# Side-chain replacements in an antibody Fv against a SprT-like protein

The target was the SprT-like protein of Streptococcus pyogenes.

Target sequence: MKLTNYVQEVSLADFGKPFHHKAYWNKRLKTTGGRFFPKDGHLDFNPRMLEENGELIFRKIVRHELCHYHLYFEGRGYHHKDRDFKDLLAQVNGLRYVPTSSKSKTNHHYSCQTCGQVYQRKRRINLSKYVCGNCHGKLIEKNQS

Starting Fv, numbered sequentially along each chain: VH: QVQLQESGPGLVKPSETLSLTCTVSGFSIKDDAWHWVRQAPGKGLEWLGVIDGGGVTLYNTPFTSRLTISVDTSKNQFSLKLSSVTAADTAVYYCARRYLRASDHWGQGTLVTVSS VL: EIVLTQSPDFQSVTPKEKVTITCRASQSVSKFLHWYQQKPDQSPKLLIKHTSTLESGIPSRFSGSGSGTDFTLTINSLEAEDAATYYCQQGYGPPATFGQGTKLEIK

Computed backbone of the complex, before any changes:
């Protein structure tokens, strides 16, 4: 994904407004999903928000930062508490709350060998103790690439 | 207060390029997004594509090889070129402003007939 | 591409009656469903954006409702001037797509 191009496409498709600046990945962000920098107009984003939550959620984070961006350059209230920000965020279906810290986002995926039921857990489970809740079949761990 | 006006030839020969211009008043074209929609006689509306003031475009898939949308911020205009036209491209062509995913301002439309 | 299917295609209606037009999307479009009115030889006119938000200058007899895949335009107490073709349009995902239209005629 070329991040600046993606942000330009989201700005056009979801806002009908041009994005004129640059967007960067910032691997050092831990709990923050993204940021807007008024001094030079750039955005940065936590790459784990895409990796861990998928493109649908990441797009909502991009919309959130674009609300700050567009309102700032229009000279309107662009802070989270401002009515203009809250209204625009709702109109474009942006993310109100950033997902929890990426430190705690390690997920383990399991599937039942017998019925195919899937399970997701934050901690690795002991497969010698646990069986499928649907059919009591054996669970296997699936690695997520 | 926003006004859009389509202009261009009303008759185009098959295999040639259809070229239209939309002149915008009441807004600066550089600050918004602008799209083309067409309507064949007796038919529904068909979205062609959109451009923003920075020149970023998005085209409807069937038109990606024939359609070019451009912007001239100094004239407050955006334009459409559709190459290799056939009778199937006969339609009323509308320009419109895209704002928050809706089309809130429309031009009056211009009929373009593709005929020998 | 997201397909929008309107119902009915055509309706002949007595003045002052209530009219309901439906729009079904092939997948969720969230709230990004808009309604346009097009009178003969005129450009489309935005009536309702984002499912239920009435545009300025549109009479209060028009209303919209729904969510996700199922949406409704309602005209309470139809007026003669409401004879037109009505289109739904989704603004959720590119490309933007329109329903096939519903033509209203006054008896």
């Amino acid at each position: 994904m070329k991040l600046t191009n993606y942000v330009q496409e989201v700005s056009l498709a979801d806002f009908g407004k041009p994005f004129h600046h640059k967007a960067y990945w910032n691997k050092r962000l831990k709990t923050t999903g993204g940021r807007f920098f008024p001094k030079d107009g750039h955005l940065d984003f936590n790459p784990r928000m895409l990796e861990e939550n998928g493109e649908l959620i990441f797009r909502k984070i991009v919309r959130h930062e674009l609300c700050h961006y567009h309102l700032y350059f229009e000279g309107r209230g662009y802070h989270h508490k401002d009515r203009d920000f809250k209204d625009l965020l709702a109109q474009v279906n942006g993310l109100r709350y950033v997902p929890t810290s990426s430190k705690s986002k390690t997920n383990h995926h399991y599937s039942c060998q017998t019925c195919g039921q899937v399970y997701q857990r934050k901690r690795r489970i002991n497969l010698s103790k646990y069986v499928c809740g649907n059919c009591h079949g054996k669970l296997i761990e699936k690695n997520q690439s | 207060q926003v006004q859009l006006q389509e202009s261009g030839p009303g008759l185009v020969k098959p295999s040639e390029t259809l070229s239209l211009t939309c002149t915008v008043s009441g807004f600066s074209i550089k600050d918004d997004a602008w799209h083309w929609v067409r309507q064949a006689p007796g038919k529904g509306l068909e979205w062609l594509g959109v451009i923003d003031g920075g020149g970023v475009t998005l085209y409807n898939t069937p038109f990606t090889s024939r359609l070019t949308i451009s912007v001239d911020t100094s004239k407050n205009q955006f334009s459409l070129k559709l190459s290799s036209v056939t009778a199937a491209d006969t339609a009323v062509y509308y320009c419109a402003r895209r704002y928050l995913r809706a089309s809130d301002h429309w031009g009056q439309g211009t009929l373009v007939t593709v005929s020998s | 591409e997201i397909v929008l299917t309107q119902s009915p295609d055509f309706q002949s209606v007595t003045p002052k009656e209530k009219v309901t037009i439906t729009c079904r999307a092939s997948q969720s479009v969230s709230k990004f469903l808009h309604w346009y009115q097009q009178k003969p030889d005129q450009s489309p006119k935005l009536l309702i954006k984002h499912t239920s938000t009435l545009e300025s200058g549109i009479p209060s007899r028009f209303s919209g409702s729904g969510s996700g895949t199922d949406f409704t335009l309602t005209i309470n107490s139809l007026e003669a001037e409401d004879a037109a073709t009505y289109y739904c349009q989704q603004g959720y995902g590119p490309p933007a797509t329109f329903g096939q239209g519903t033509k209203l005629e006054i008896k």

All structures and effects came from comparing predicted complexes, and none was measured.

1. The first round combined heavy D52S and heavy R98F, and the predicted effect was strongly negative. In the starting design, heavy Asp52 lay against target Leu12 and Pro18, while heavy Arg98 donated a hydrogen bond to the backbone of target Ala13. Serine offers less surface, and the phenylalanine side chain cannot donate that bond, so either replacement could have done harm. The variant had no reliable placement on the target, and the starting design remained the reference.

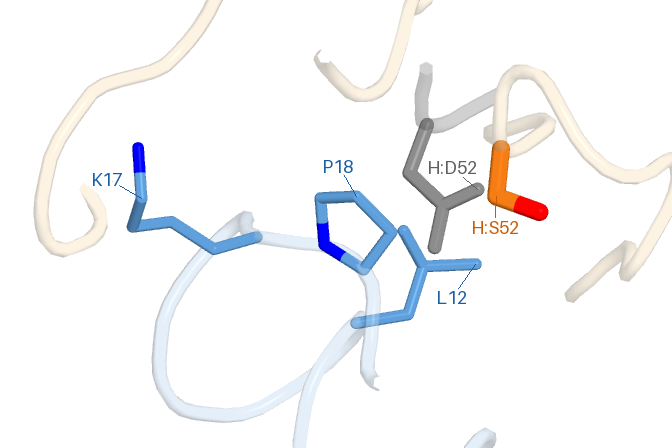
Heavy D52S is shown with target Leu12, Lys17 and Pro18, with the old side chain gray, the new one orange and target residues blue, as in all close-ups. Dashes in these pictures mark polar contacts in a single prediction; the discussion ignores those that don't recur across predictions.

2. Heavy R101G with heavy S103F came out far behind in the prediction. Heavy Arg101 had rested against target Asp14 and formed a salt bridge with it, whereas heavy Ser103 had no consistent target contact. The new complex was too uncertain to interpret, but loss of the salt bridge was a plausible cause. The added bulk at heavy position 103 may also have mattered.

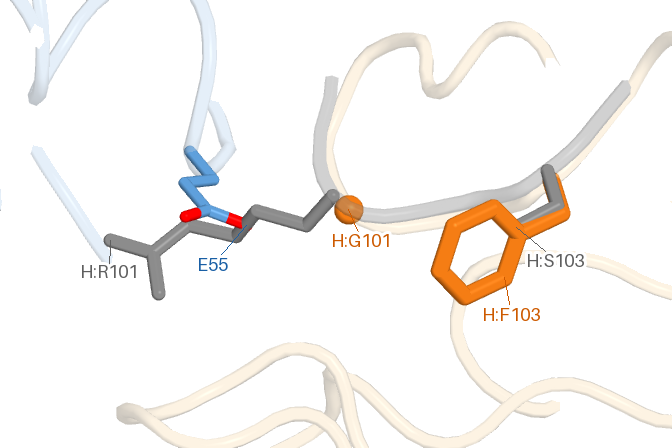
Heavy R101G and S103F are shown with target Glu55, the old binder superimposed on the new pose.

3. With heavy T57Y and heavy L100N, predicted affinity decreased sharply. Heavy Thr57 had only grazed target Leu12, while heavy Leu100 had packed against target Gln91. Asparagine is similar to leucine in size but polar, and may have served that contact poorly. No dependable pose emerged, and the effects of the two replacements could not be separated.

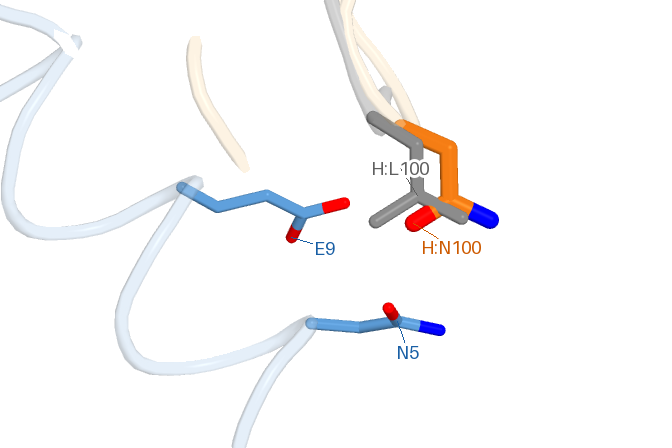
Heavy L100N is shown with target Asn5 and Glu9, the old binder superimposed on the new pose.

4. The pairing of heavy D32Y and heavy D52W was computed to be highly unfavorable. It removed the carboxylate through which heavy Asp32 paired with target Lys17, and put a large indole where heavy Asp52 had met target Leu12 and Pro18. Crowding was one possible explanation, although the variant's position was too uncertain to show it. The starting design was still the reference.

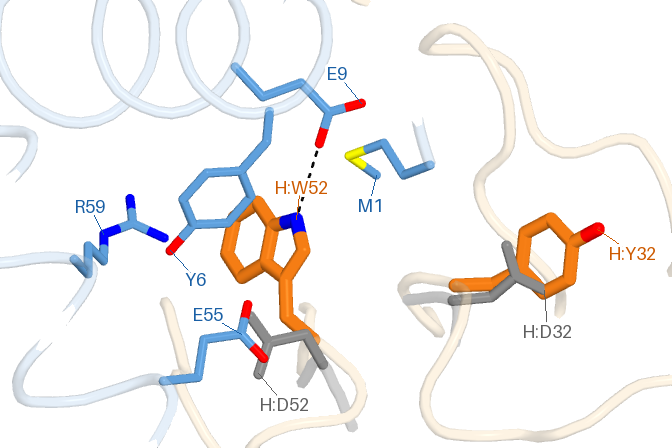
Heavy D52W and D32Y are shown with target Met1, Tyr6, Glu9, Glu55 and Arg59, the old binder superimposed on the new pose.

5. Light Y92N and light A96F were introduced together, and the modelled interface improved. Light Ala96 had made no lasting target contact, but the phenylalanine reached target Ala13. Light position 92 exchanged a marginal contact with target Leu56 for one with target Asp14. Elsewhere, heavy Leu58 settled against target Leu12 and Ala13, and heavy Arg101 gained a hydrogen bond to the backbone of target Val92. Better burial of the nonpolar helix surface probably helped, though neither replacement was tested alone. Both entered the reference.

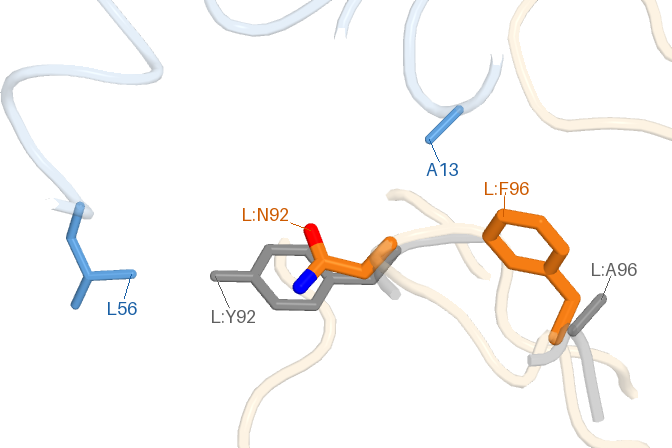
Light A96F and Y92N are shown with target Ala13 and Leu56.

6. Heavy A33G left predicted affinity essentially unchanged. The hydrogen bond between this residue and target Gly16 survived, as it involved only backbone atoms. Packing against target Gly16 was lost with the methyl group, but heavy Arg98 gained contact with target Ala13 and Gly16 and a hydrogen bond to the backbone of target Leu12. These changes may have offset each other. The reference kept alanine.

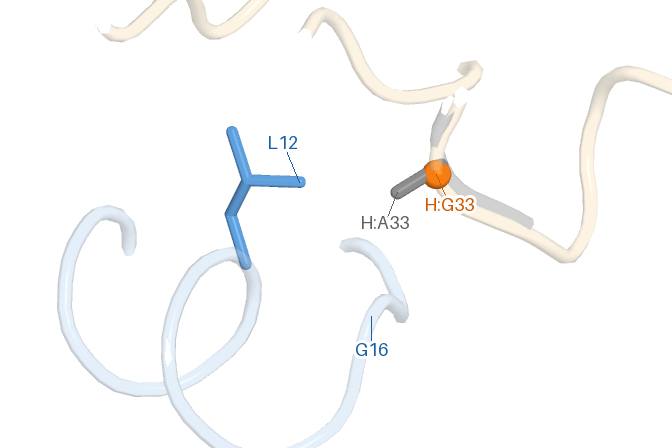
Heavy A33G is shown with target Leu12 and Gly16.

7. Heavy D32Y with light K31N came out ahead in the prediction. Heavy position 32 lost its salt bridge to target Lys17, and the tyrosine merely brushed target Gly16, Lys17 and Pro18. Light Lys31 had bonded to the backbone of target Ala90 and leaned on target Gln91, whereas asparagine made no consistent contact. Heavy Tyr99 gained packing against target Lys17, while heavy Leu58 lost its packing against target Ala13. These contacts did not readily explain the gain. The result did suggest that heavy D52W had been the greater liability in round 4. Both replacements were carried forward.

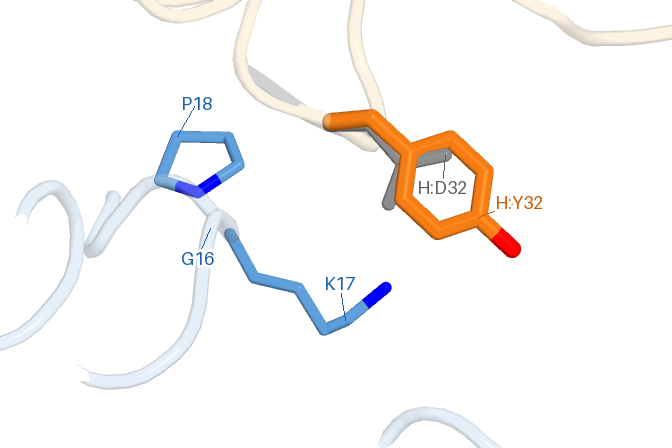
Heavy D32Y is shown with target Gly16, Lys17 and Pro18, the old binder superimposed on the new pose.

8. When heavy D52I was combined with light S28T, the modelled interface deteriorated severely. No trustworthy arrangement of the complex remained. Light Ser28 had lacked a stable target contact and its replacement was conservative, so suspicion fell on the loss of heavy Asp52 beside target Leu12 and Pro18. Small, aromatic and branched replacements there had now all accompanied large setbacks. Aspartate's particular shape or charge may therefore have mattered, although each test included another replacement. The reference was retained.

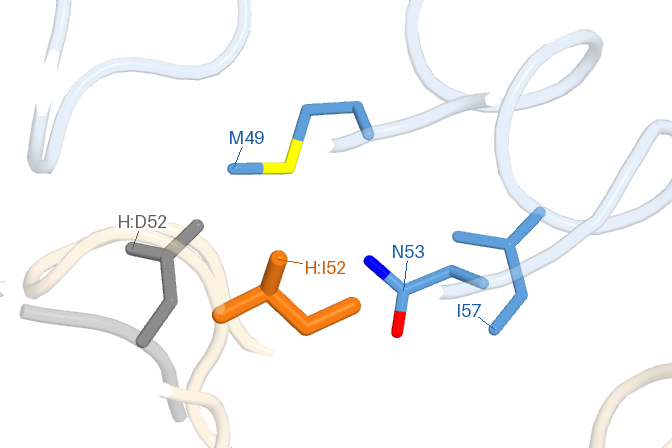
Heavy D52I is shown with target Met49, Asn53 and Ile57, the old binder superimposed on the new pose.

9. The predicted effect of heavy K30H with heavy I51W was strongly negative. Heavy Lys30 had only skimmed target Pro18 and His20, and heavy Ile51 had scarcely reached target Leu12, so lost contacts hardly explained why the variant could not be placed reliably. Heavy position 51 usually faces into the antibody domain, where tryptophan might have distorted CDR-H2. Neither replacement was kept.

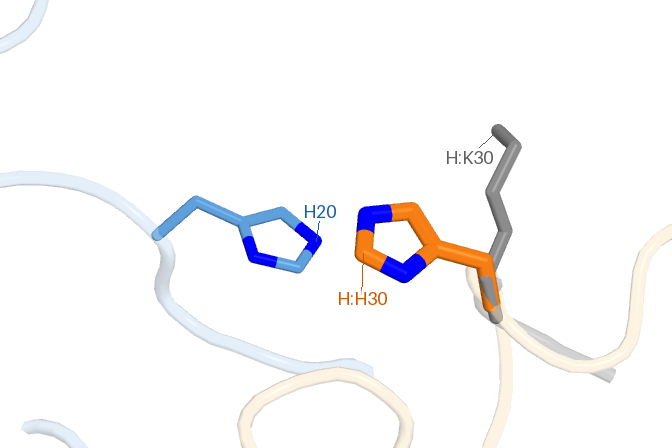
Heavy K30H is shown with target His20.

10. Heavy K30L and light H50S came out about level with the reference in the prediction. Leucine preserved the faint contacts of heavy Lys30 with target Pro18 and His20. Light position 50 lost its slight contact with target Gln91, and heavy Asp52 ceased to pack against target Leu12. Tolerance of leucine at heavy position 30 pointed tentatively to heavy I51W as the problem in round 9. The reference did not change.

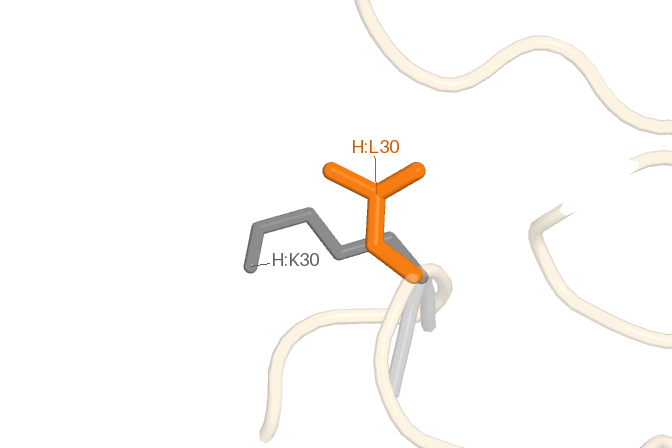
Heavy K30L is shown, with no target residue near enough to be drawn.

11. Heavy Y99H was computed to be roughly neutral. Tyrosine had packed against target Lys17, while the smaller histidine only grazed target Phe15 and Lys17. Heavy Arg98 gained packing against target Ala13, but heavy Asp31 lost its backbone hydrogen bond to target Lys17, and heavy Asp52 its packing against target Leu12. The tyrosine contact thus appeared dispensable, though the reference retained it.

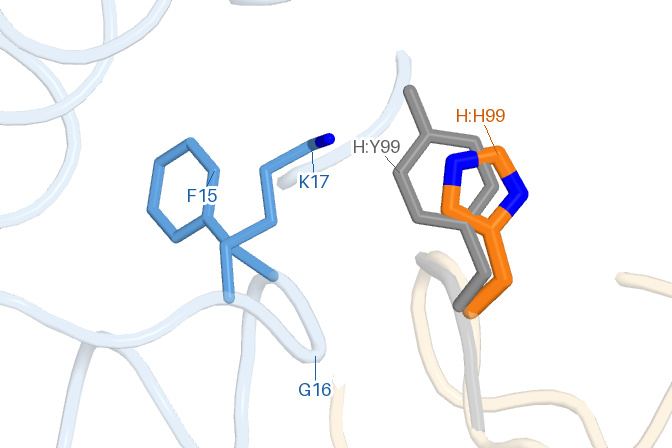
Heavy Y99H is shown with target Phe15, Gly16 and Lys17.

12. After heavy A33M and heavy T57L, predicted affinity decreased greatly. Heavy Ala33 had sat against target Gly16, backbone bonded to backbone, and so close an approach may have left no room for methionine. Heavy Thr57 had made little contact with target Leu12, yet both rounds that replaced it fared badly, so it could not be excluded as a cause. The prediction offered no credible pose to decide the matter, and the pair was discarded.

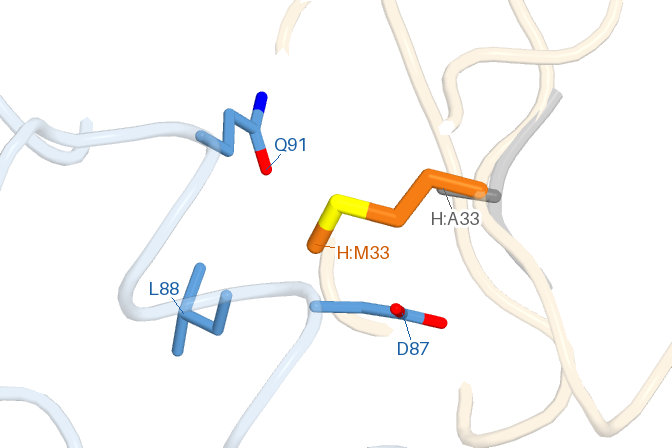
Heavy A33M is shown with target Asp87, Leu88 and Gln91, the old binder superimposed on the new pose.

13. The single replacement light S30D was computed to be favorable. Serine and aspartate each made only glancing contact with target Asn93, and heavy Asp52 lost its packing against target Leu12, so the contacts did not account for the gain. Longer-range attraction between the new carboxylate and basic residues of the target was one possibility. This variant became the reference.

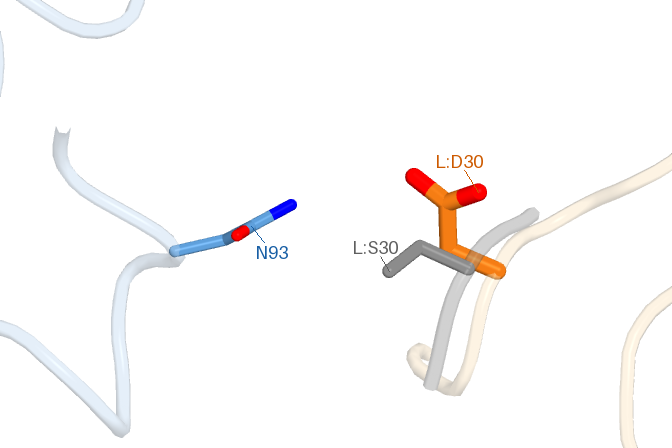
Light S30D is shown with target Asn93.

14. Heavy D31Y with heavy R98M had no appreciable predicted effect. Heavy position 31 kept its hydrogen bond to target Lys17, which it made through its own backbone. At heavy position 98, methionine traded arginine's hydrogen bond to the backbone of target Ala13 for packing against target Leu12 and Ala13. Heavy Asp52 also regained target Leu12, and heavy Leu100 gained packing against target Phe15 and Gln91. Added packing may have compensated for the lost bond, but the pair was not adopted.

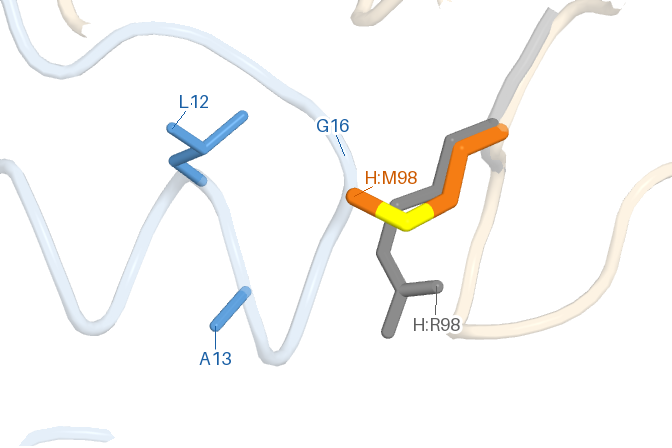
Heavy R98M is shown with target Leu12, Ala13 and Gly16.

The best design was the reference from round 13, which came out far ahead of the start in the prediction and had a confidently modelled interface. It carried heavy D32Y and light S30D, K31N, Y92N and A96F.

Final sequence: VH: QVQLQESGPGLVKPSETLSLTCTVSGFSIKDYAWHWVRQAPGKGLEWLGVIDGGGVTLYNTPFTSRLTISVDTSKNQFSLKLSSVTAADTAVYYCARRYLRASDHWGQGTLVTVSS VL: EIVLTQSPDFQSVTPKEKVTITCRASQSVDNFLHWYQQKPDQSPKLLIKHTSTLESGIPSRFSGSGSGTDFTLTINSLEAEDAATYYCQQGNGPPFTFGQGTKLEIK

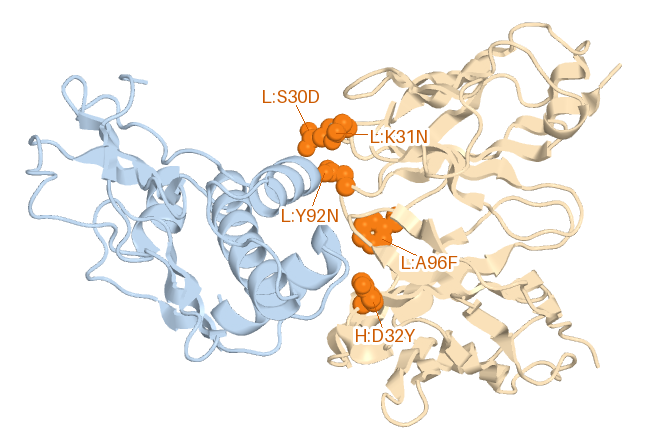
The whole final complex is shown with the target pale blue, the binder pale orange and side chains that differ from the start as orange spheres.

For this target, the predictions favored nonpolar cover over the helix bearing target Leu12, supplied by heavy Val50, Val56 and Leu58. They also favored hydrogen bonds along the adjoining stretch: the heavy Arg98 side chain reached the backbone of target Ala13, and the backbones of heavy Leu100, Ala33 and Asp31 engaged target Phe15, Gly16 and Lys17, respectively. Heavy Arg101 supplied a positive charge for target Asp14 and a donor for the backbone of target Val92. Aromatic rings at heavy Tyr99 and light Phe32 lay against target Lys17 and Asn93, respectively.

The preferred designs kept a small residue at heavy position 33 and aspartate at heavy position 52, beside target Pro18. Light Asp30 was favored on its own, whereas light Phe96 with light Asn92, and heavy Tyr32 with light Asn31, were supported only as pairs. Heavy positions 30, 31, 98 and 99 tolerated some variation. On the evidence of paired replacements, the predictions argued against removing heavy Asp52 or Arg101, making heavy Leu100 polar, placing phenylalanine at heavy position 98, or adding bulk at heavy positions 33, 51, 57 and 103.